# Side-chain choices for a minibinder against an HTH asnC-type domain-containing protein

The surface covered on the target, an HTH asnC-type domain-containing protein, consisted of a partly hydrophobic helix, a neighboring strand with backbone groups open to hydrogen bonding, and their flanking loops. A 75-residue minibinder lay across it, using its second and third helices. All structures and binding changes described here came from computation, and none was measured.

Target sequence: MLLDRFDLRILAALQDHGDMGPGDISALVNLSPSQCSRRMQQLRASGHIRAVRAVLDAAQLGIGISAYVMLTMTSHDPQRAAQFRARLCEMAEVLECQLLTGSPDMILKVATRDLASLNDLLTRHLLAAPEVATARTSIILQDVKSTSSLPLTFAGQS

Starting binder: GMEELLKNYKTESEEEFIERASKMHLKMLKELQKKLDAGNLSEKTRKEIEDAANEVLEFFADALSRFKKLKKEMQ

Each candidate was made from and compared with the current lead, initially the starting binder. All mutations were in the binder.

## The target helix and the end of the strand

The first candidate, L29M in binder helix 2, was predicted to be harmful. The leucine had rested against L115 and N119 of the target helix. The methionine could not be placed reliably, so its contacts offered no explanation.

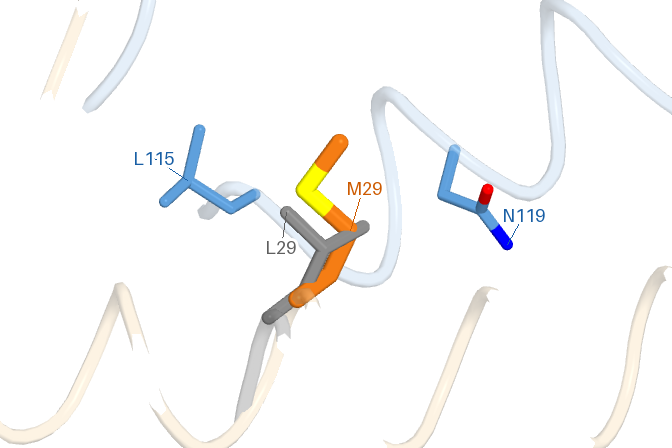
L29M beside target L115 and N119, with the old side chain gray, the new one orange and target residues blue. Here and below, any dashes link polar atoms that lie close in one sampled model; the discussion ignores those that don't recur across predictions.

E50I, in binder helix 3, was expected to help greatly. Both side chains lay against target I139 and L141 at the end of the strand, but isoleucine probably suited these hydrophobic neighbors better than a carboxylate, which is costly to shield from water. Binder R46 also gained a hydrogen bond to the target's L141 backbone, while binder S22 lost one to target N119. This candidate became the current lead.

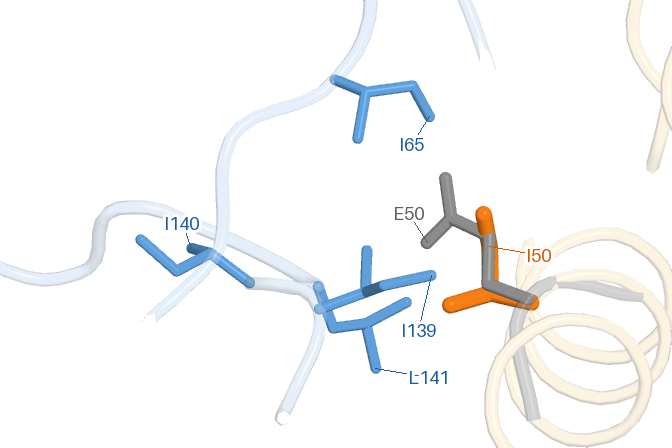
E50I with target I65, I139, I140 and L141.

The pair L29I+A53M was computed to be unfavorable. Both positions kept their partners, with I29 adding target A116 and M53 adding target I139. Elsewhere, binder L26 left target A116, binder L57 traded target L118 for T137, and binder N54 lost its hydrogen bond to the T137 backbone. The new shapes may have shifted the binder's seating, though neither mutation could be blamed alone.

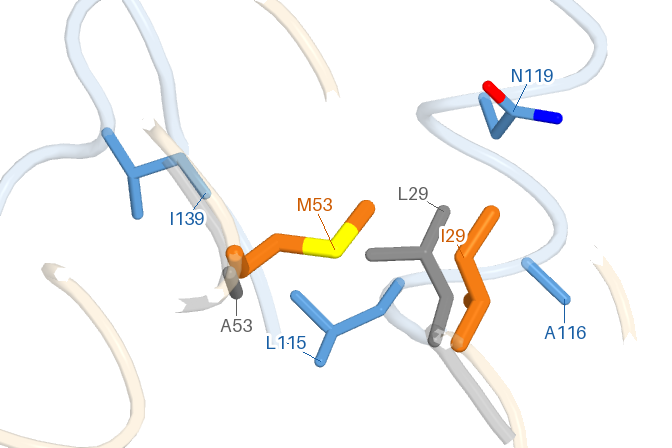
L29I+A53M with target L115, A116, N119 and I139.

## The central pocket and the strand backbone

L57V was predicted to be harmless but brought no gain, so it was not kept. Leucine had reached target L118, N119, L122 and I139, whereas valine met only L122 and T137. A smaller hydrophobic side chain was apparently enough here.

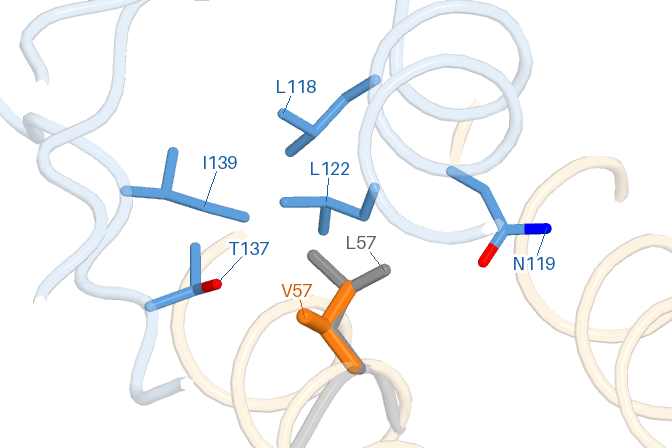
L57V among target L118, N119, L122, T137 and I139.

N54E was expected to make little difference. Asparagine had hydrogen-bonded to the target backbone at T137 and I139. Glutamate retained the modelled bond and packing at I139 but gave up the T137 bond, which therefore seemed dispensable. The current lead kept N54.

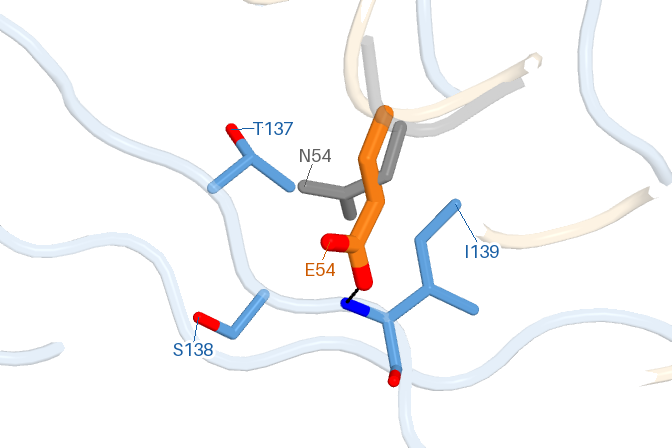
N54E alongside target T137, S138 and I139.

One helical turn further along, E58N was computed to be favorable. Glutamate had leaned on target R136 and T137 and hydrogen-bonded to the T137 backbone. Asparagine kept both T137 interactions without the R136 contact. No new contact explained the gain, but a short, neutral amide may have been cheaper to hold against the backbone than a flexible, charged group. E58N joined E50I in the current lead.

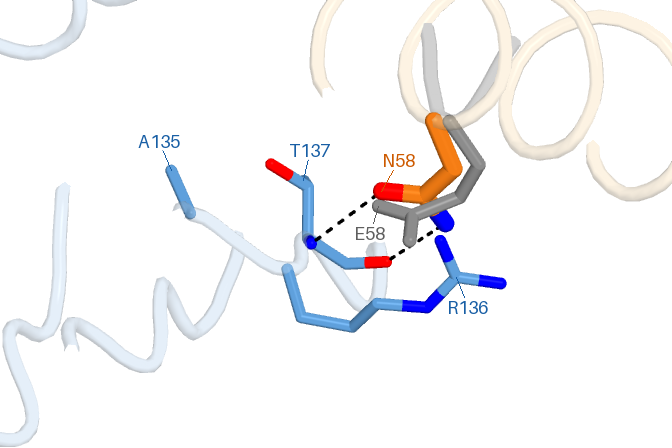
E58N alongside target A135, R136 and T137.

L26W+N54F was predicted to be very harmful. Tryptophan extended position 26 from target A116 to N119 and D120 as well. Phenylalanine lay against target T137 and S138, but its ring could not replace asparagine's bonds to the strand backbone. Binder Q33 also lost its packing with target L115. Lost hydrogen bonds and added bulk were both plausible causes, and the pair did not separate them.

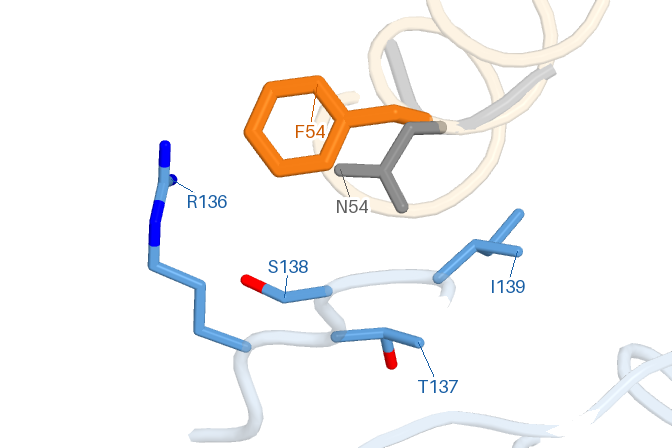
N54F with target R136, T137, S138 and I139.

## Along the target helix to the following loop

F60S+K68L was expected to hurt. Phenylalanine had covered target T123, while serine found no lasting partner. Lysine had hydrogen-bonded to the backbone of target L127, A129 and V132, where the helix gave way to a loop. Leucine, with no side-chain donor, merely grazed L127. Either loss could have mattered.

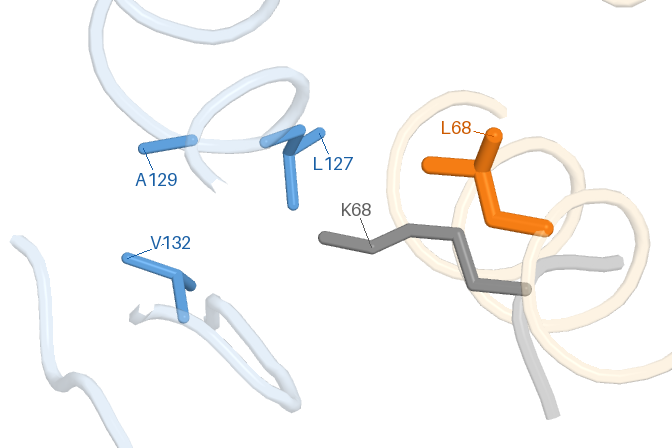
K68L near target L127, A129 and V132.

The computed effect of E14P+L26H was neutral. Binder E14 had only brushed target L127 and A128, L26 had sat against target A116, and neither replacement held a stable contact. Among other shifts, binder E19 gained a salt bridge to target R124, and binder A61 left target L127. The lost contacts may have been minor or offset, and the pair was not carried forward.

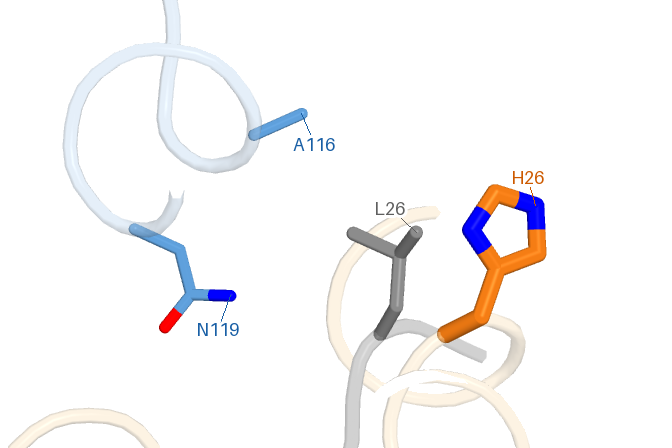
L26H near target A116 and N119.

F60L was predicted to be harmless, with no advantage. Leucine met target T123 as phenylalanine had, and binder S22 regained its hydrogen bond to target N119. The aromatic ring appeared unnecessary, although F60 stayed in the current lead.

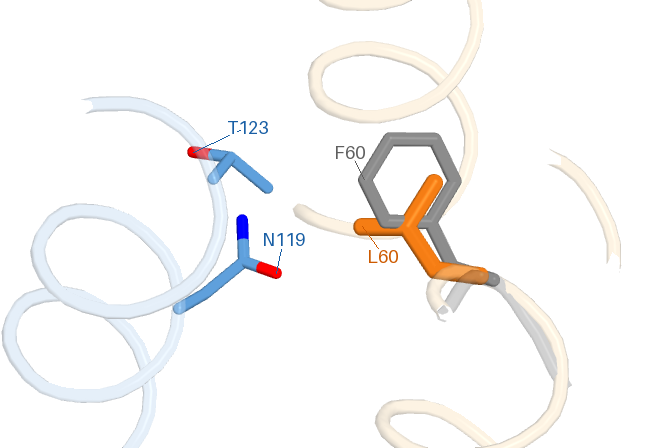
F60L with target N119 and T123.

## The start of the target helix and the adjoining strand

Q33M was computed to be strongly unfavorable. Methionine preserved glutamine's packing against target D114 and L115 but lost the hydrogen bond to the L115 backbone. Backbone NH groups in the first turn of a helix lack partners within it, so the glutamine amide probably supplied something that a nonpolar chain of similar length could not.

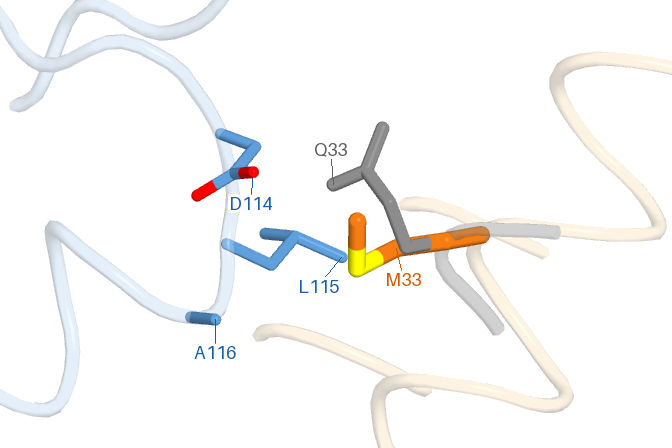
Q33M beside target D114, L115 and A116.

Back in the central pocket, L57D was expected to hurt. Of leucine's target partners, L118, N119, L122 and I139, aspartate kept only L122. Since valine had also shed contacts without penalty, the likelier problem was a charge in hydrophobic surroundings.

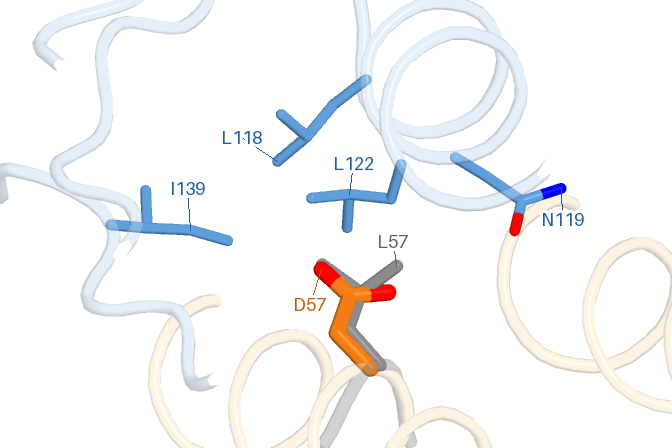
L57D among target L118, N119, L122 and I139.

The prediction for A53F was that it would be very harmful. Like alanine, the ring contacted only target L115, while binder Q33 lost touch with target D114 and binder R46 lost its bond to the target's L141 backbone. This suggested a tight space in which a large side chain pushed neighboring contacts apart.

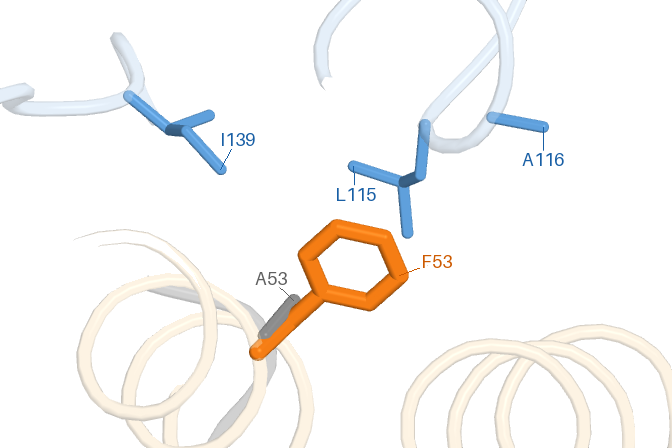
A53F with target L115, A116 and I139.

N58M was computed to be unfavorable. Asparagine's packing and backbone hydrogen bond at target T137 gave way to faint contact with R136 and T137. Both glutamate and asparagine had made that bond, which pointed to a need for a polar group here.

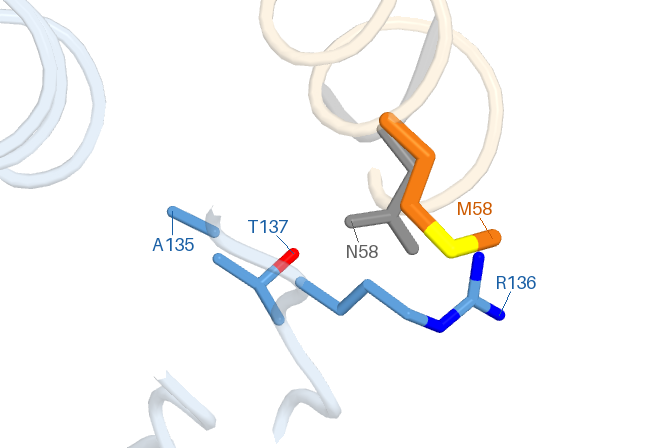
N58M alongside target A135, R136 and T137.

## The exposed face of the target helix

L29E was predicted to be harmful. In the current lead, leucine rested on target N119, and glutamate touched both N119 and L115, so lost contact was not the explanation. A charge beside L115 may have been costly, though methionine's result suggested that leucine's shape mattered too.

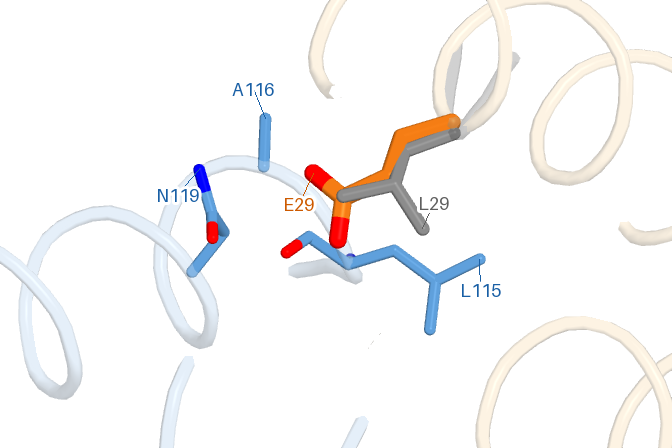
L29E beside target L115, A116 and N119.

Q33K was expected to hurt badly. Lysine gave up glutamine's packing and its bond to the target's L115 backbone, and only skimmed D114 despite their opposite charges. As with methionine, the missing backbone bond was the likely cause.

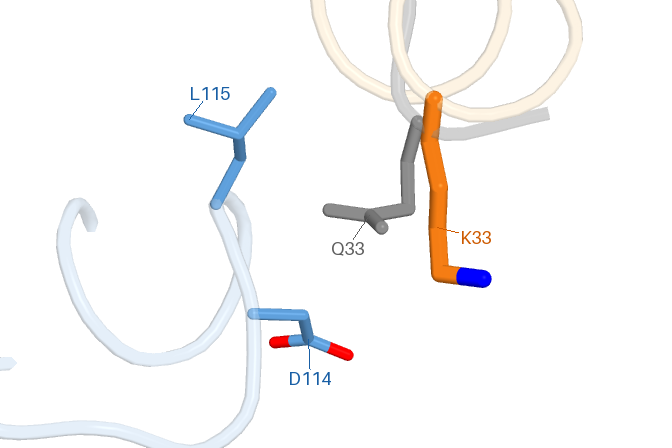
Q33K beside target D114 and L115.

H25A+L64I was computed to be strongly favorable. Histidine had pressed against target N119 and hydrogen-bonded to it, whereas alanine hardly reached it. Isoleucine kept leucine's contact with target L127 and added T123. Binder I18 also reached T123, binder E19 formed a salt bridge with target R124, and the binder's S22 backbone bonded to N119, although binder A61 left L127. The binder may have settled more snugly along the target helix, but neither mutation was tried alone. Both were kept.

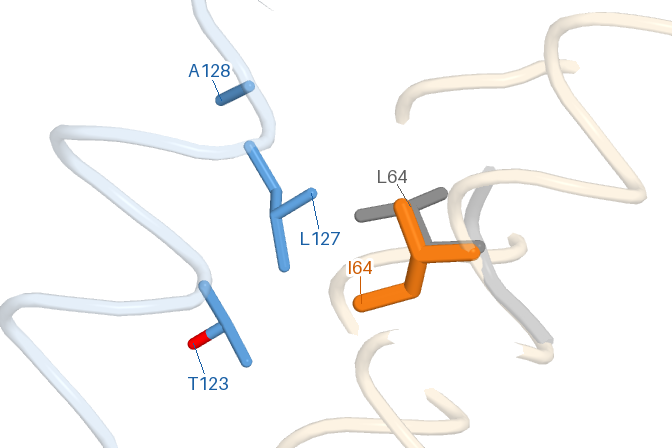
L64I with target T123, L127 and A128.

## The whole interface

The best design overall carried H25A+E50I+E58N+L64I, a combination expected to help greatly relative to the start. Its interface was predicted with confidence.

Final binder: GMEELLKNYKTESEEEFIERASKMALKMLKELQKKLDAGNLSEKTRKEIIDAANEVLNFFADAISRFKKLKKEMQ

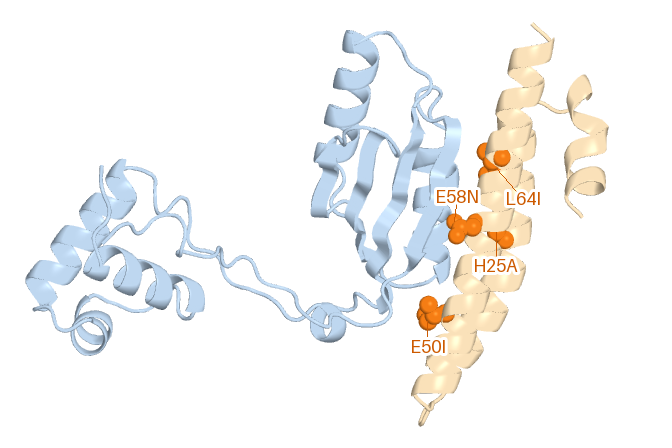
The final complex, with the target pale blue, the binder pale orange and side chains that differ from the start as orange spheres.

The predictions favored hydrophobic side chains against the target's hydrophobic patches: isoleucine at binder position 50 against I139 and L141, leucine or valine at 57 against L122, and leucine at 29 near L115. Where the target offered backbone, they favored amides, above all glutamine at 33 for L115, along with asparagine at 58 for T137. Position 54 accepted asparagine or glutamate. Alanine suited position 53, and alanine at 25 with isoleucine at 64 was favored as a pair.

They disfavored acidic residues at 29, 50 and 57, bulk at 53, and side chains that gave up the backbone bonds at 33 or 58. Aromatics at 26 and 54, and the swap of F60 and K68 for serine and leucine, were also changes to avoid, although that evidence came only from paired mutations.